The target is a MarR family winged helix-turn-helix transcriptional regulator from Microbacterium. The site spans two strands, the loop between them and nearby helices and loops, and the design facing it is a 72-residue minibinder.

Target sequence: MTDATTQGDDIVTAYLEFRRADADVQTRVRAVTGLADNEIRVMEYVISTATAGQDATPSDISRRLGISSASTTALLDRLERAGMVERASHPTDRRSILISATPEAERRLASTMGDYDERLRKVARSLEPDDRVVVAEFFTDLADAARSVAQPATD

Starting binder: DESEIREELRSIIADIRELAEESDGEDAAILQGFLNRFQATADALDSGDEDAVHYFRIILRQYLGYLAISAQ

Predicted starting complex, target first:
Amino acid sequence: MTDATTQGDDIVTAYLEFRRADADVQTRVRAVTGLADNEIRVMEYVISTATAGQDATPSDISRRLGISSASTTALLDRLERAGMVERASHPTDRRSILISATPEAERRLASTMGDYDERLRKVARSLEPDDRVVVAEFFTDLADAARSVAQPATD
Amino acid sequence: DESEIREELRSIIADIRELAEESDGEDAAILQGFLNRFQATADALDSGDEDAVHYFRIILRQYLGYLAISAQ
């Protein structure tokens, strides 16, 4: 099957090429790590949140993945047993638990997930400030569109 | 030891404040996030929280990773 009906919009064509390239990164992550898709999504979130200078909590992970707190706990237990994450007490709220990637996980993921994040940031920084605003708005609009299609019909 | 960690924290906090002043946009926001976390660590050490050393090591590793990326 061809992508025969993508209307001749250069932006849509470029986005689809990016999606294919991004999928190749995900395939390599699965091959290198043996992790399941939800485990990879957790590691992506934890690593990107750390890079953004922020803490990650099980509650944040549950919301991000759209799964129950019990399922989140089970997923984190598996990752901890596999040496991929570690838990720490929150410095100002000892009832809260913080999740971070272990040094071993960082080594195992550095040549794929870490390098990819670094390269994406470099591309974003190469844009002029006005262009960054436009591009950020475009990707926000795309994410919103995707969420409207994928959002579960629950209320 | 804890005394060395307190001194290192003071130095890091001062460095981040200076670097944030030289930065804008996304980098300034990320640096503010690290600043808040290092300050919370310092506060936890001052209150005798024994877990603060572990948290310090985690955020220091993440901060050094950020610096390596942003040096490009």
């Amino acid at each position: 099957m061809t992508d025969a009906t993508t209307q001749g919009d250069d932006i849509v064509t470029a986005y689809l090429e990016f999606r294919r390239a991004d999928a190749d990164v995900q395939t390599r992550v699965r091959a290198v790590t043996g992790l399941a898709d939800n485990e990879i999504r957790v590691m992506e979130y934890v690593i990107s949140t750390a890079t953004a200078g922020q803490d990650a909590t099980p509650s944040d992970i549950s919301r991000r993945l759209g799964i129950s707190s019990a399922s989140t706990t089970a997923l984190l237990d598996r990752l901890e047993r596999a040496g991929m994450v570690e838990r720490a007490s929150h410095p100002t709220d000892r009832r809260s638990i913080l999740i971070s990637a272990t040094p071993e996980a960082e080594r195992r993921l550095a040549s794929t997930m870490g390098d990819y994040d670094e390269r994406l940031r470099k591309v974003a920084r190469s844009l002029e400030p006005d262009d960054r605003v436009v591009v950020a708005e475009f990707f926000t609009d795309l994410a919103d569109a995707a969420r409207s299609v994928a959002q579960p019909a629950t209320d | 030891d804890e005394s060395e960690i307190r001194e290192e924290l003071r130095s890091i906090i001062a460095d981040i404040r200076e670097l944030a002043e030289e930065s804008d946009g996304e980098d300034a926001a990320i640096l503010q996030g690290f600043l808040n976390r290092f300050q919370a660590t310092a506060d936890a050490l001052d209150s005798g929280d024994e877990d603060a050393v572990h948290y310090f090591r985690i955020i220091l590793r993440q901060y050094l990773g950020y610096l390596a990326i942003s040096a490009q």

Every structure and effect here comes from computer prediction, not measurement. Each candidate edits the template, meaning the best binder so far, and is compared with it.

What happens with F34L+H54Q+R61F+Y66D? Binder F34, H54 and Y66 touch target G53, A88 and, faintly, T51, while R61 forms salt bridges with target E86 and E106. The predicted effect is strongly negative, and no reliable complex emerges. Losing those bridges is a plausible cause, though four simultaneous edits leave it uncertain.

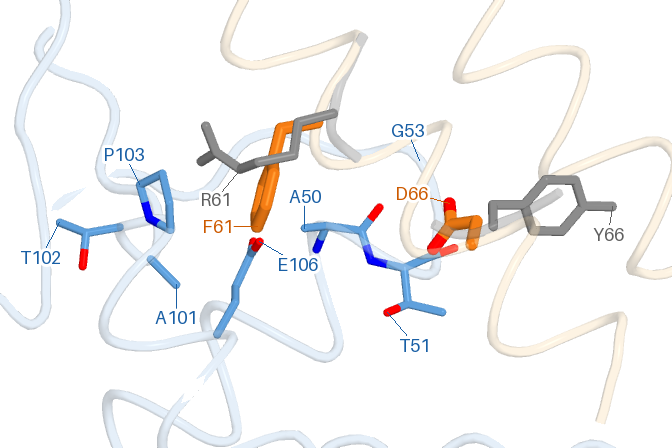
R61F and Y66D overlaid on the template's pose near target T51, P103 and E106, with old side chains gray, new ones orange and target residues blue. Only one of the repeated predictions is pictured each time, with dashes for its possible hydrogen bonds; the text follows the consensus of the predictions, so the two can differ.

What does I30S do? I30, on the binder's second helix, rests against target A52. The ranking is essentially unchanged. Serine still reaches A52, so a large hydrophobic side chain seems unnecessary here.

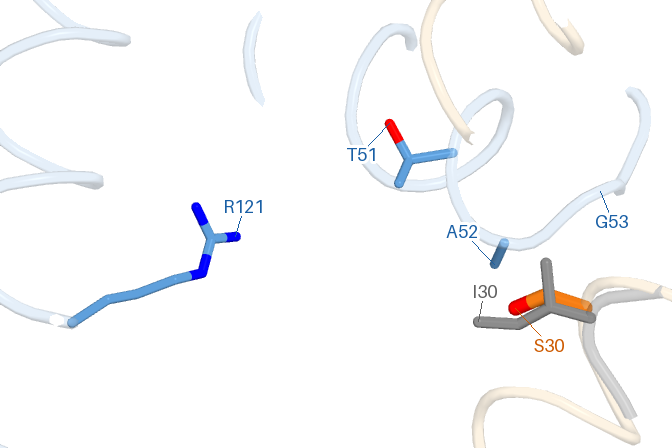
I30S beside target T51, A52 and G53.

How does H54R fare? On the third helix, H54 leans on target A88. The predicted effect is neutral. Arginine forms a salt bridge with target E86 and a hydrogen bond to the R87 backbone, perhaps only making up for the lost A88 packing.

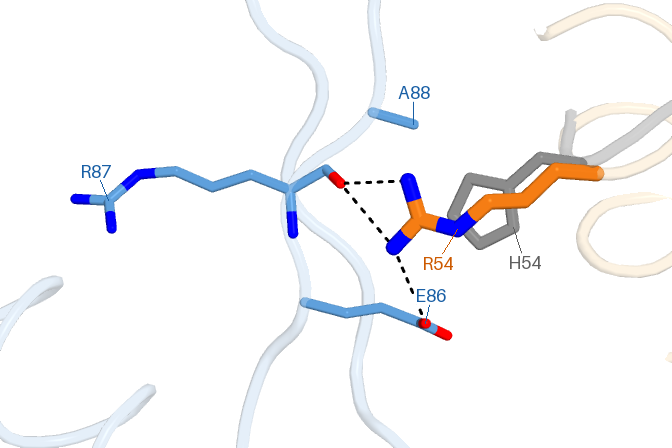
H54R with target E86, R87 and A88.

And R37N+Q72H? R37 lies along target G53, Q54 and D55, pairing its charge with D55, while terminal Q72 grazes target E118 and K122. The calculation strongly disfavors the pair and cannot place it confidently. The likelier culprit is asparagine, which lacks arginine's reach and charge.

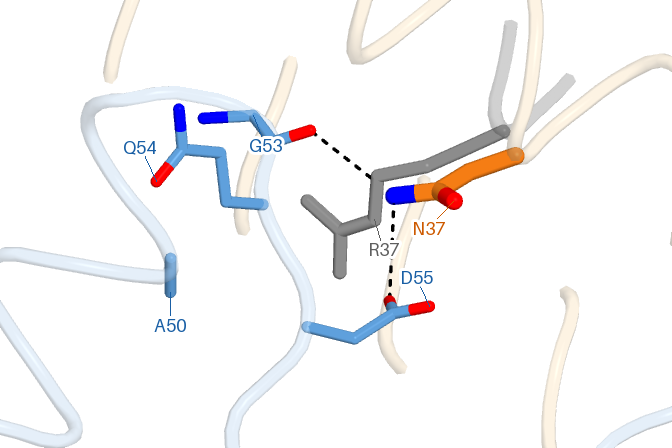
R37N with target G53, Q54 and D55.

What about I30D+R37W+A40R+I58L? The old residues touch target A52, D55, P91 and E86, respectively. This candidate ranks far worse, with no dependable binding geometry. The D55 salt bridge is again impossible, and arginine may crowd P91, but neither edit is tested alone.

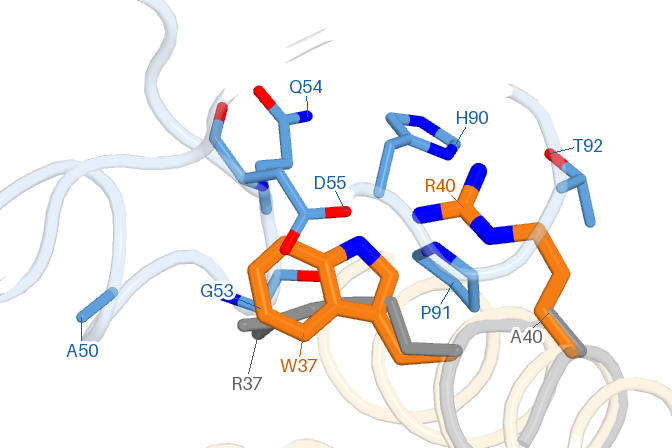
R37W and A40R overlaid on the template's pose near target D55 and P91.

Does T41A matter? T41, in the second helix, has no consistent contact with the target. The edit is expected to enhance affinity and enters the template. Alanine makes no steady contact either, so the interface offers no explanation, although its preference for helices may help.

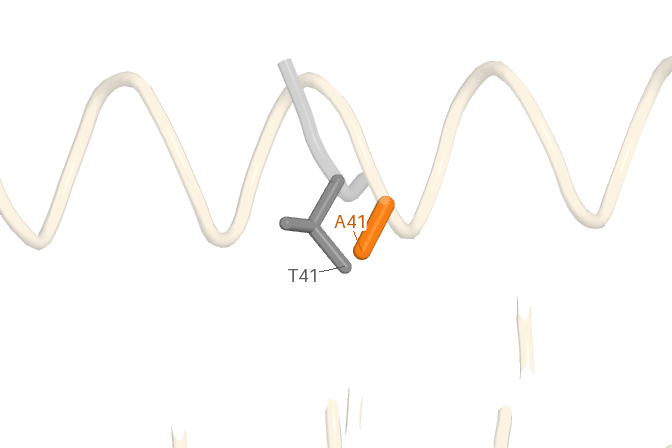
T41A, with no target residue close enough to draw.

Where does F34S+Y55F lead? F34 covers target G53, and binder Y55 hydrogen-bonds to target D55 while packing against P91 and L98. The predicted effect is strongly negative, leaving the pose uncertain. One edit removes a ring and the other a hydrogen-bonding hydroxyl, and either loss could be responsible.

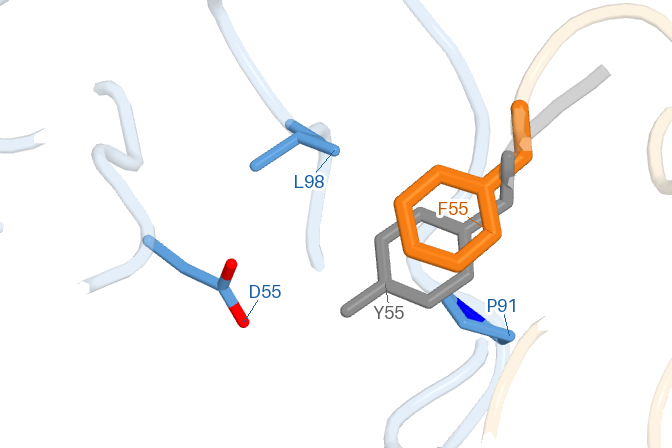
Y55F with target D55, P91 and L98.

How about I30L+A40L+R61E+Q62A? I30, A40 and Q62 sit against target A52, P91 and A50, and R61 pairs with target E86 and E106. The set ranks much worse and yields no convincing complex. Glutamate at 61 would face two acids, making repulsion a reasonable suspect.

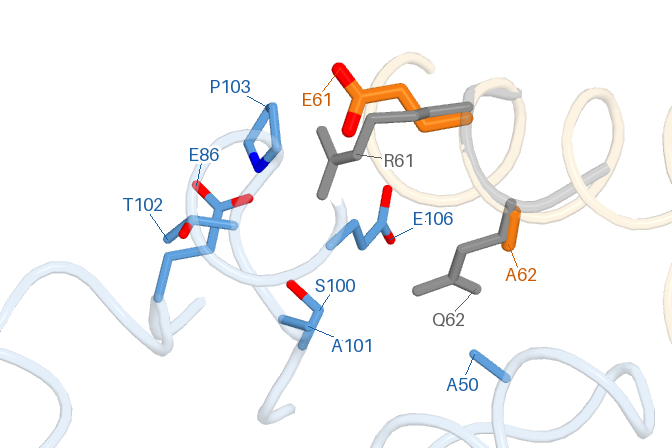
R61E and Q62A overlaid on the template's pose near target A50, E86 and E106.

What does Q62E do by itself? Q62, on the third helix, packs against target A50. The edit is expected to reduce affinity. Glutamate keeps that contact but gains no partner, so its charge may be an uncompensated cost in this template.

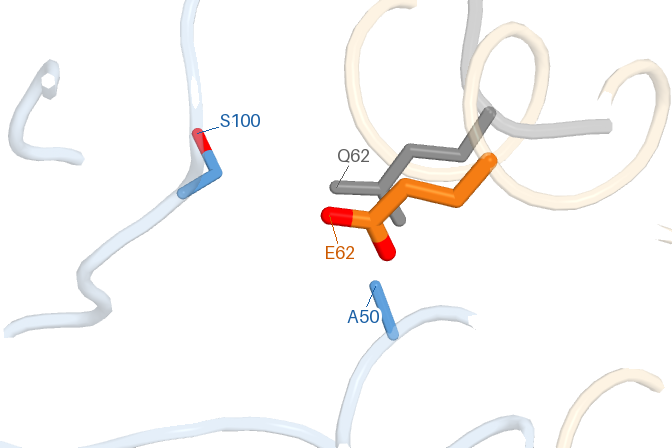
Q62E with target A50 and S100.

What comes of I30S+F34Y+Q62E+G65R? I30, F34 and Q62 touch target A52, G53 and A50, while G65 has no stable contact. The calculation favors the combination, which becomes the template. S30 and Y34 hydrogen-bond to the backbone of target T51 and A50, respectively. E62 and R61 both bond to target S100, and R65 lies against target E106, though a few contacts elsewhere disappear. Since I30S alone is neutral and Q62E alone unfavorable, the gain probably involves Y34, R65 or cooperation among the edits.

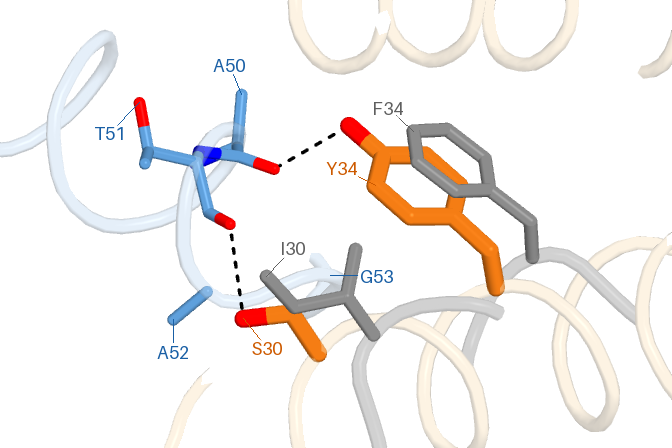
I30S and F34Y along target A50, T51, A52 and G53.

What is the effect of I58N? I58, on the third helix, packs against target E86. The candidate ranks far worse, without a trustworthy pose. This single edit suggests that a small polar amide cannot replace isoleucine's hydrophobic packing against the strands.

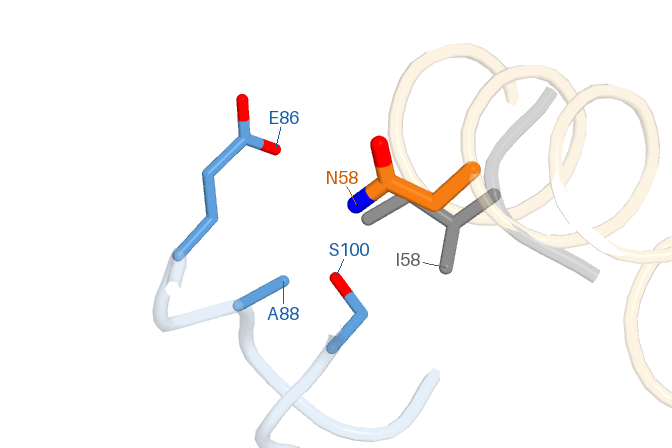
I58N with target E86, A88 and S100.

How does A44G+D49N turn out? A44 rests on target P91, and D49, in the binder loop after the second helix, forms a salt bridge with target R94. The predicted effect is strongly positive, and both edits are carried forward. N49 gives up the bridge to pack on P91 and hydrogen-bond to its backbone, G44 only brushes the target, and binder Y55 gains packing on target D55 and H90. Glycine may make room for the target loop while the amide grips it, but their contributions cannot be separated.

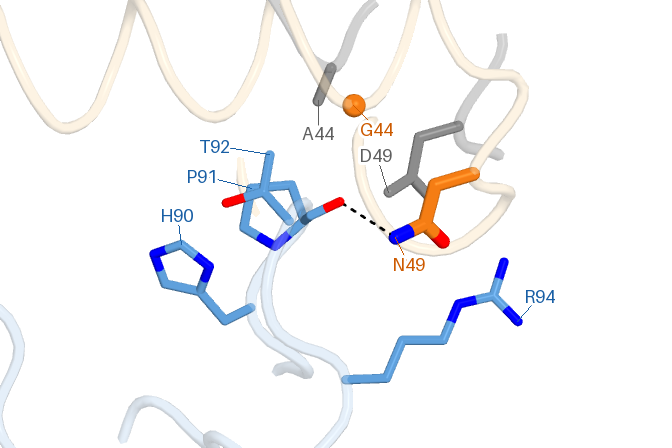
A44G and D49N with target H90, P91, T92 and R94.

What about S30A+D43S? S30 bonds to the backbone of target T51 and touches A52, while D43 skims target T92. The ranking hardly moves, so the template stays. Alanine keeps the A52 contact without the hydrogen bond, which suggests that bond is dispensable, and S43 remains peripheral.

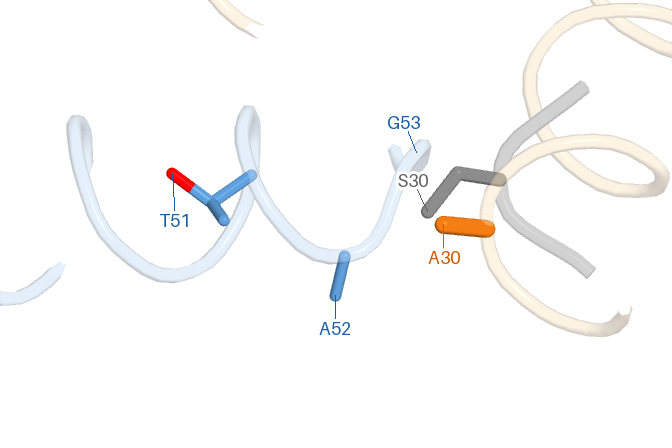
S30A beside target T51, A52 and G53.

What follows from S30P+R61E+E62K+Y66M? S30 bonds to target T51, R61 to E86, S100 and A101, and E62 to S100, while Y66 grazes target T51. The calculation disfavors this set by a wide margin. K62 gains a salt bridge with target E106, but E61 loses arginine's bonds and sits near that same acid. Repulsion probably contributes, and proline may also distort the second helix.

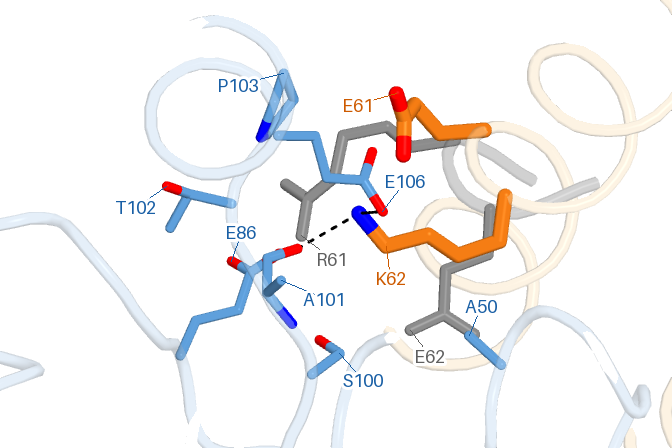
R61E and E62K with target E86, S100, A101 and E106.

And E2I+D51N+H54R+E62N? E2 has no regular target contact, D51 touches target S89, H54 meets target R87 and A88, and E62 contacts target A50 and S100. The predicted effect is negative. Those contacts all survive, and R54 adds a salt bridge with target E86, so they do not explain the decline.

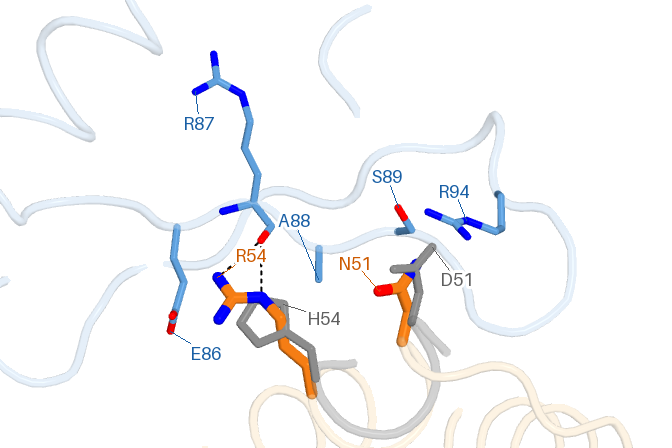
D51N and H54R with target E86, R87, A88 and S89.

What does A41K+I58M bring? A41 just reaches target P91, and I58 packs against target E86 and L98. The pair is expected to reduce affinity sharply, and its placement is unreliable. Lysine may crowd the target loop, or methionine may fit the strands less well than branched isoleucine.

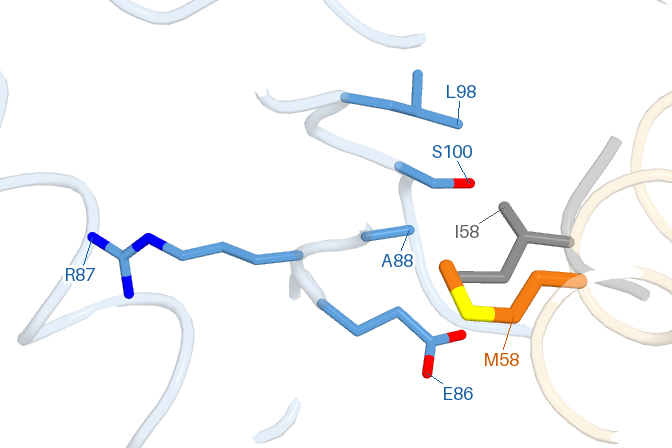
I58M overlaid on the template's pose near target E86, A88 and L98.

The best design overall is the starting binder with I30S+F34Y+T41A+A44G+D49N+Q62E+G65R. It ranks far better than the start, with a confidently predicted interface.

Final binder: DESEIREELRSIIADIRELAEESDGEDAASLQGYLNRFQAAADGLDSGNEDAVHYFRIILREYLRYLAISAQ

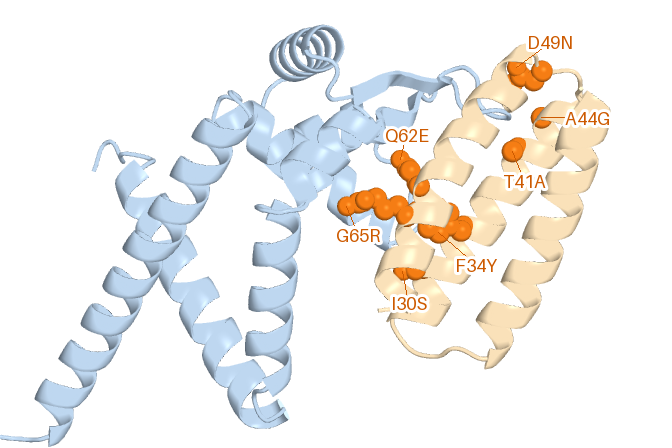
The final complex, with the target pale blue, the binder pale orange and the changed side chains as orange spheres.

So what does this target want? The predictions favor a binder with isoleucine at 58 against target E86 and L98, and arginines at 37, 61 and 65 facing target D55, E86 and E106. They favor tyrosines at 34 and 55, which combine packing with hydrogen bonds to the target's A50 backbone and D55. Near target P91, they prefer small residues at binder 41 and 44 and asparagine at 49. Apart from 41 and 58, these preferences rest on combined edits.

Binder position 30 accepts isoleucine, serine or alanine, and 54 takes histidine or arginine in the starting design. Glutamate at 62 is favored only alongside other edits, where it reaches target S100. The calculations argue against asparagine at 58 and, less directly, against an acid at 61 or giving up R37. An added salt bridge does not guarantee a better ranking.